User: The target is the HTH HARE-type domain-containing protein from Mycoplasmopsis: MKESGGCMKTMLSIALEYISEKSKDGKNIKFNDIFKEIKANLNDKWVAEAENKNLDFKDLETNKKGELYRLLTVDSRFVHKGNNEWTIRNGFEINK

The starting antibody Fv, numbered sequentially along each chain, is: VH: QVQLVQSGAEVKKPGSSVKVSCKASGYTSDYADINWVRQAPGQGLEWMGWILRVFGTIYYNPKFKGRVTITADKSTSTAYMELSSLRSEDTAVYYCARRDHIDDGDYWGQGTTVTVSS VL: DIVMTQSPDSLAVSLGERATINCRSSQSHLFSNGVFDLEWYQQKPGQPPKLLIYKITNRASGVPDRFSGSGSGTDFTLTISSLQAEDVAVYYCFHTTSKTNTFGGGTKVEIK

This is the structural model for those sequences.
Amino acid sequence: MKESGGCMKTMLSIALEYISEKSKDGKNIKFNDIFKEIKANLNDKWVAEAENKNLDFKDLETNKKGELYRLLTVDSRFVHKGNNEWTIRNGFEINK
Amino acid sequence: QVQLVQSGAEVKKPGSSVKVSCKASGYTSDYADINWVRQAPGQGLEWMGWILRVFGTIYYNPKFKGRVTITADKSTSTAYMELSSLRSEDTAVYYCARRDHIDDGDYWGQGTTVTVSS
Amino acid sequence: DIVMTQSPDSLAVSLGERATINCRSSQSHLFSNGVFDLEWYQQKPGQPPKLLIYKITNRASGVPDRFSGSGSGTDFTLTISSLQAEDVAVYYCFHTTSKTNTFGGGTKVEIK
């Protein structure tokens, strides 16, 4: 879905950038840390979305967690390393 | 190892509701998707919705216009799908399916036949 | 709303010959939010569906080498390189997103 008003950060783009950067030393990244980074970037949008749609923010945030988990599991660039920790597949580089 | 056993066949009148259960045994990861899929006689597969239990995230096919409610009971490893305001075209076999994208798991219940007739 | 269109609706192929099934999505799902998964399912009469292919090209456990998946963007293909009698079934593509899922209409494969 397009955001209005130009170049927008997305859940995918934040996840790709964050995991790619944080996993450079061979570290695996915890799901909750990925979600924290995404929330830090998108929380104001999520608050506005909840208000505009008359949604409980807790329920909206729950849905965003599920969206992130689904995204990490279906996108081939992400690799699950156990204990809900993630890295970027070897041989992929993020286009800048 | 994973087994999904669904509740038995049901015959329902138009306007009523049906609630189909799907009990998992063996592997019980909360991170696997639980999907509900139906198939009317002689027709293709139709996705109804899914739940991701670890977070309580639920998404529905909007075609059903709020007639579908998906729930889960973690203590009994049982998922439920309730379809309300039944119509004759809701006559179908209803499947639960558990998809685990981490270990590529794919598990289907045996199907529950729901017949809606006056 | 994503529509998955399969072609052909039915296909008759001689034993040992190649069967090719196409699936087209109404929109490309390499959108800014992610790469969507495209799966293929096999359903034999009287049975629930069975996963054959996930993430466009990966064979599920126990699936013979004669099954392969390919494609990108909006166009995807399931190929059975040498049809066997046990491959008589209806085949469905299945598009997944971070939110919703959609089956194609199905392709019935029969022995000619």

Advisor: All structures and binding effects here are computed, with nothing measured at the bench.

User: The first design makes heavy I58T in CDR-H2, where isoleucine only grazes target N63. Would you keep it or drop it?

Advisor: Either way; predicted binding hardly shifts. Threonine grazes N63 too, so this side chain probably contributes little. The starting design remains the reference for comparison.

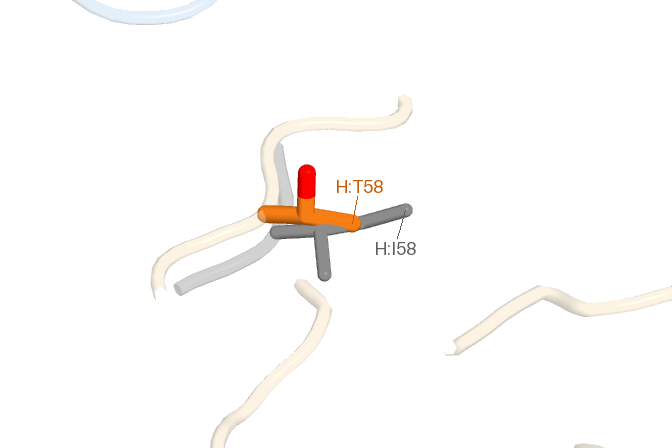
Heavy I58T has no target residue near enough to draw; close-ups show old side chains in gray, new ones in orange and target residues in blue. These views use one predicted model apiece and draw its polar contacts as dashes; the text follows the consensus of the predictions, so the two can differ.

User: Heavy Y31 in CDR-H1 rests against target Y69 and N84, hydrogen-bonding to the latter. Does Y31N hold the target more tightly?

Advisor: Seemingly not; its predicted grip loosens greatly. No reliable bound structure emerges, but asparagine is probably too small to replace the aromatic ring.

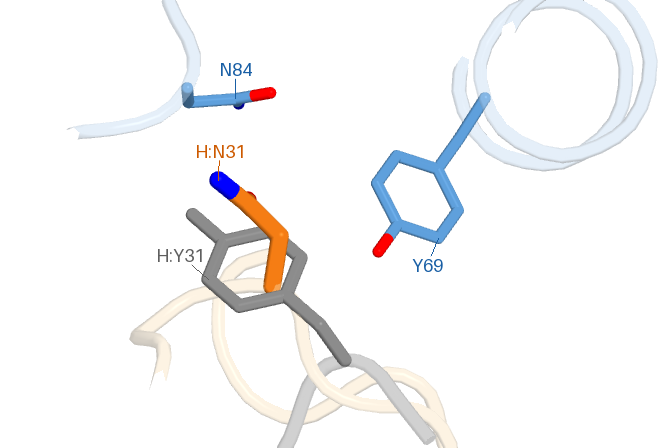
Heavy Y31N is shown with target Y69 and N84.

User: In CDR-H2, heavy L52 touches target Y69, while heavy Y59 touches and hydrogen-bonds to target E67. Would L52T with Y59T count as affinity-maturing?

Advisor: No, predicted affinity erodes sharply, and the antibody's placement becomes uncertain. Two short threonines may fail to reach the target helix, though neither can be blamed individually.

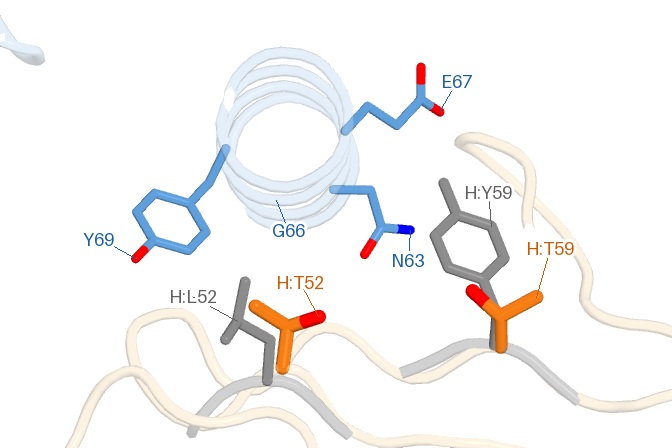
Heavy L52T and Y59T are overlaid on the reference pose beside target N63, G66, E67 and Y69.

User: Light K55 in CDR-L2 hydrogen-bonds to the target's T73 backbone and touches V74. Light S98 in CDR-L3 lies against target E67 and R70. Is K55R with S98G a weaker or stronger partner?

Advisor: Much weaker, the predictions suggest, with no dependable pose. The broader arginine may fit poorly, or glycine may sacrifice packing and loosen the loop.

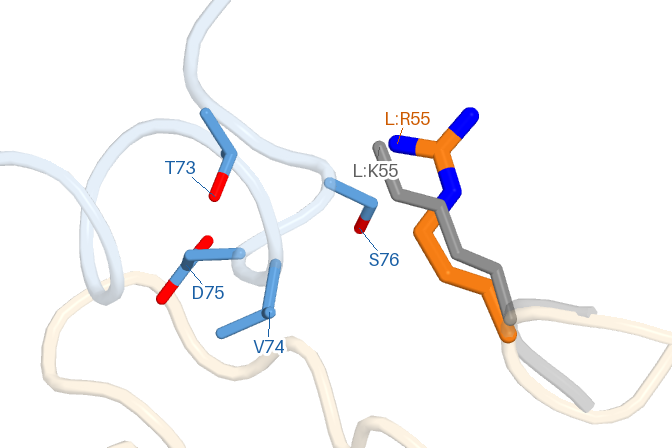
Light K55R is overlaid on the reference pose near target T73, V74, D75 and S76.

User: Heavy T57 in CDR-H2 hydrogen-bonds to the target's T62 backbone and meets N63 and G66. Light K99 in CDR-L3 forms a salt bridge with target E67. Would you keep T57W with K99R?

Advisor: Drop it; predicted binding suffers badly. The new contacts are unresolved. Arginine preserves the charge, so I suspect tryptophan crowds the helix, but the pair cannot establish that.

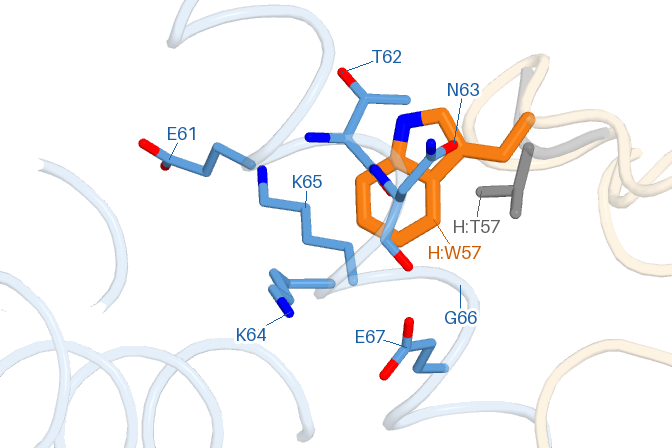
Heavy T57W is overlaid on the reference pose along target residues E61 to E67.

User: Heavy I102 in CDR-H3 nestles against target T73, H80 and W86. Does I102P hold on more tightly when paired with heavy Y31F, at the contact with target Y69 and N84?

Advisor: Seemingly not; the modelled grip is far looser, without a trustworthy pose. Proline may distort the loop, while phenylalanine lacks tyrosine's hydrogen-bonding hydroxyl.

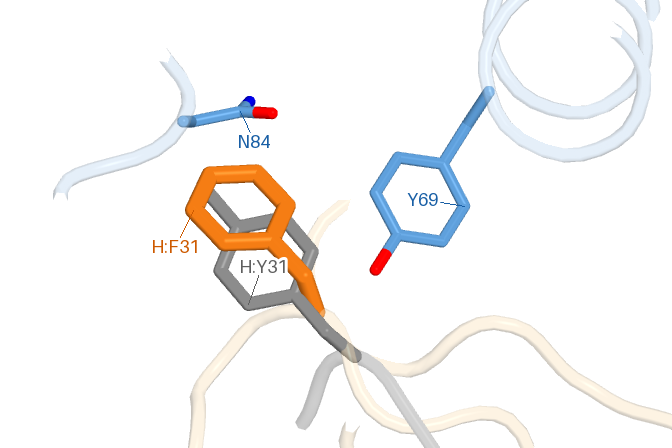
Heavy Y31F appears beside target Y69 and N84.

User: Heavy G56 in CDR-H2 brushes target T62, and light N101 in CDR-L3 hydrogen-bonds to target R70. Would G56Y with N101G mature affinity?

Advisor: No, computed affinity falls. Tyrosine only skims target N63, and light G101 makes no lasting contact. Heavy T57 loses its bond to target T62, and heavy Y31 its packing against target N84. These losses apparently outweigh light T96 bonding to R70 and heavy L52 and F55 meeting target G66.

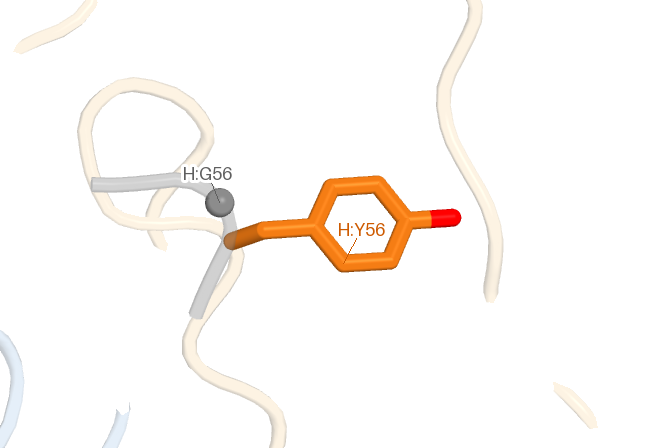
Heavy G56Y is shown with no target residue close enough to draw.

User: Is heavy Y31F alone, removing the hydroxyl from the ring against target Y69 and N84, a weaker or stronger partner?

Advisor: Weaker, by prediction. The ring still meets both residues, but the N84 hydrogen bond disappears, and heavy I102 loses contact with target W86. The hydroxyl may help seat the antibody.

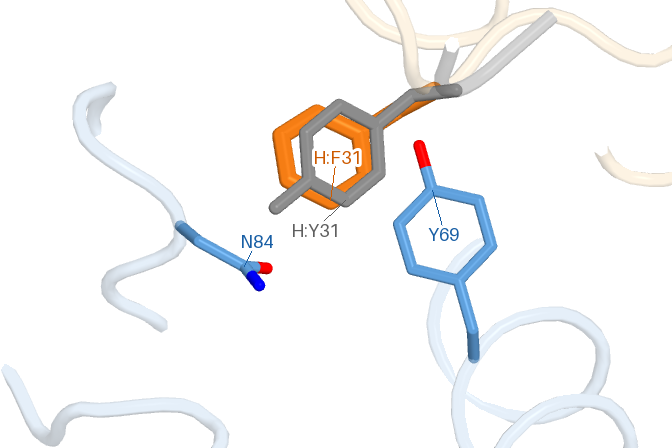
Heavy Y31F is drawn with target Y69 and N84.

User: Light T97 in CDR-L3 hydrogen-bonds to target R70 through its own backbone. Would you keep T97Y or drop it?

Advisor: Drop it; binding is expected to suffer greatly. No convincing complex is predicted. A bulky ring could shift the loop and pull that backbone away from R70.

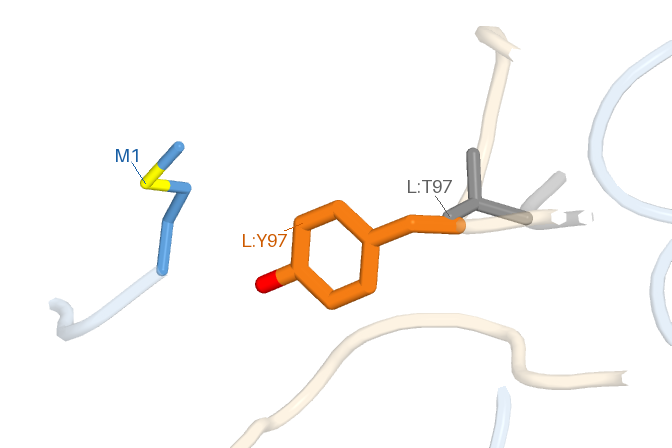
Light T97Y is overlaid on the reference pose with target M1.

User: Heavy F55 in CDR-H2 sits against target F31, K65 and Y69. Light K55 meets target T73 and V74, and light K99 pairs with target E67. Does heavy F55S with light K55R and K99E grip more tightly?

Advisor: Seemingly not; its predicted hold is far weaker, and its position is unclear. Lost aromatic packing, a poorly fitting arginine and repulsion between glutamates could each contribute.

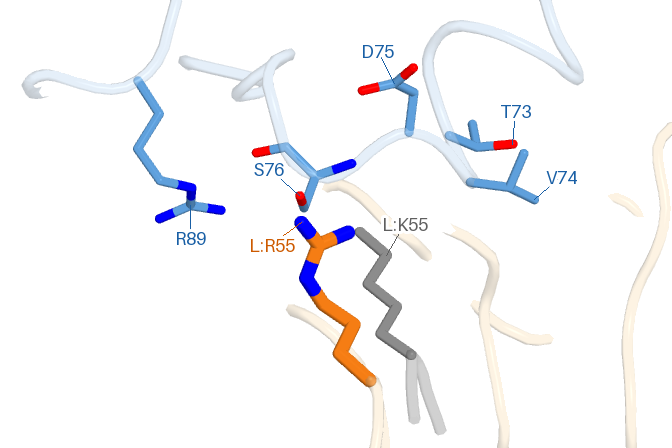
Light K55R appears with target T73, V74, D75, S76 and R89.

User: Would heavy G56D, replacing the glycine that brushes target T62, be affinity-maturing?

Advisor: No, it erodes predicted affinity. Aspartate also just brushes T62, so the contacts offer no explanation. The loop may favor glycine's flexibility, which would also fit the design containing G56Y.

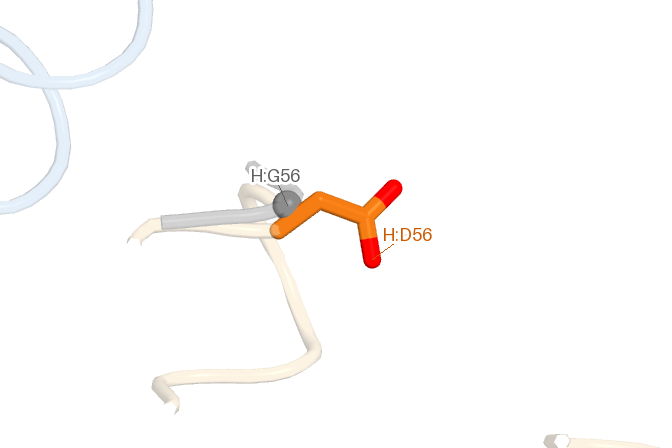
Heavy G56D has no target residue within drawing range.

User: Heavy D33 in CDR-H1 forms a salt bridge with target R70. Is D33E a weaker or stronger partner?

Advisor: Stronger, it appears from the predictions. The salt bridge persists, and heavy H101 gains contact with target V74. Glutamate's extra carbon may let the charges pair more comfortably. This design becomes the reference.

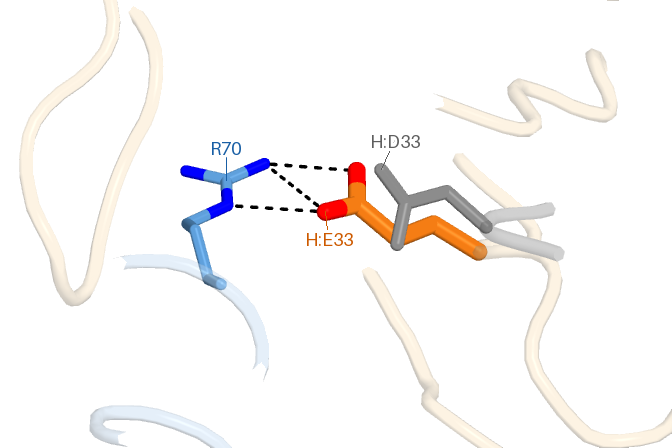
Heavy D33E is shown with target R70.

User: Heavy T57 now hydrogen-bonds to the target backbone at T62 and G66 and presses against N63 and G66. Heavy I102 touches target T73, H80 and W86. Would you keep T57S with I102L?

Advisor: Keep it; predicted binding improves. Serine retains both bonds without the packing, leucine meets the same residues as isoleucine, and heavy Y59 gains a bond to the target's N63 backbone. Either reshaping may improve the fit. Both replacements join heavy D33E in the reference.

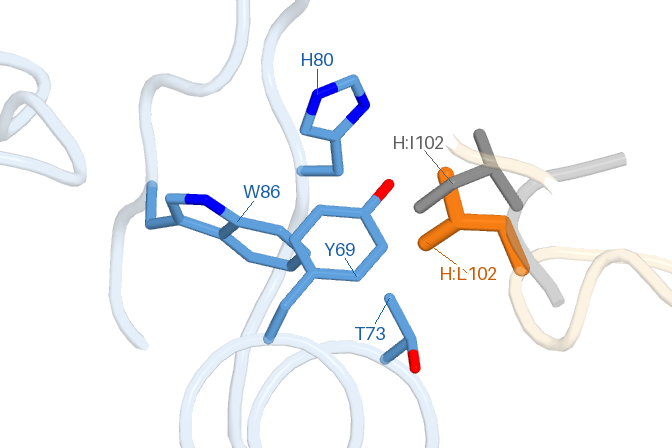
Heavy I102L appears among target Y69, T73, H80 and W86.

User: Heavy H101 in CDR-H3 touches target T73 and V74. Light V35 in CDR-L1 contacts target L12, L71, V74 and D75, and light N101 hydrogen-bonds to target R70. Does heavy H101R with light V35S and N101D hold on more tightly?

Advisor: Seemingly yes, as modelled. Light S35 trades packing for hydrogen bonds to target D75 and R77, light D101 forms a salt bridge with R70, and light S98 reaches target L71 while losing a bond to E67. Heavy R101 still touches T73, which heavy L102 leaves, but brings positive charge near R70. The polar gains probably outweigh the costs, though no replacement is isolated. All three enter the reference.

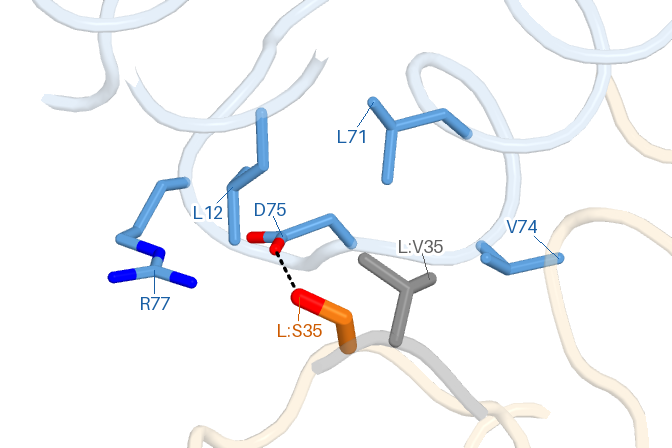
Light V35S is drawn with target L12, L71, V74, D75 and R77.

User: Heavy L52 touches target Y69, heavy Y59 hydrogen-bonds to target E67 and the N63 backbone, and light F36 in CDR-L1 skims target V74. Would heavy L52F and Y59F with light F36P mature affinity?

Advisor: No, predicted affinity declines, so the reference stands. F52 still meets Y69 and P36 skims V74. F59 lies against N63 but loses both hydrogen bonds, a plausible cause, although the other replacements may contribute. Heavy R101 also leaves target T73, and new light-chain bonds to target D75 and R70 apparently cannot compensate.

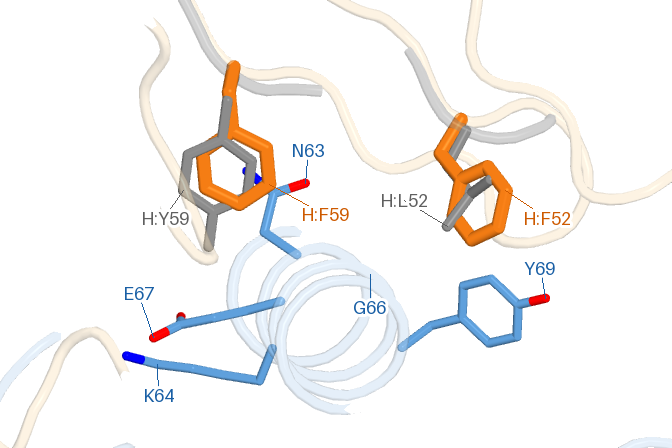
Heavy L52F and Y59F appear with target N63, K64, G66, E67 and Y69.

User: Which design is best overall, and what does this target want?

Advisor: The best carries heavy D33E, T57S, H101R and I102L with light V35S and N101D. It is predicted to bind far better than the start, through a confidently modelled interface: VH: QVQLVQSGAEVKKPGSSVKVSCKASGYTSDYAEINWVRQAPGQGLEWMGWILRVFGSIYYNPKFKGRVTITADKSTSTAYMELSSLRSEDTAVYYCARRDRLDDGDYWGQGTTVTVSS VL: DIVMTQSPDSLAVSLGERATINCRSSQSHLFSNGSFDLEWYQQKPGQPPKLLIYKITNRASGVPDRFSGSGSGTDFTLTISSLQAEDVAVYYCFHTTSKTDTFGGGTKVEIK

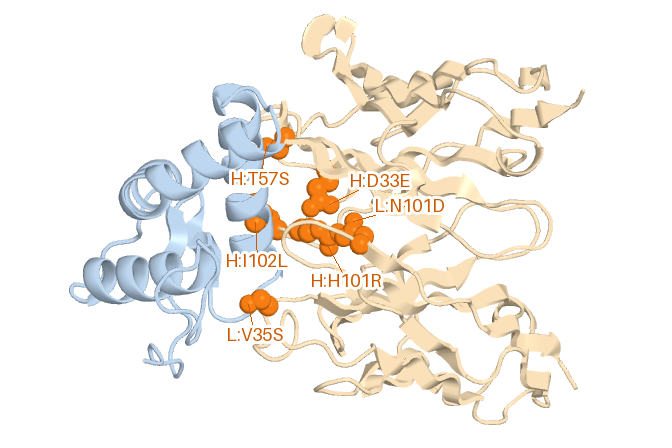
The final complex shows the target in pale blue, the antibody in pale orange and side chains changed from the start as orange spheres.

The predictions favor acidic side chains around target R70, at heavy E33 and light D101. They favor aromatic or hydrophobic packing from heavy Y31, L52 and F55 around target Y69, and from heavy L102 against target H80 and W86. Hydroxyl-bearing residues suit the polar sites: heavy S57 by the target backbone, heavy Y59 by target N63 and E67, and light S35 by target D75 and R77. Among the gains, only heavy D33E is isolated.

The predictions argue against asparagine or phenylalanine at heavy 31, aspartate at heavy 56 and tyrosine at light 97. More tentatively, since these replacements come in combinations, they disfavor bulk at heavy 57, small polar residues at heavy 52 and 55, losing tyrosine at heavy 59, proline at heavy 102, and replacing the lysines at light 55 and 99.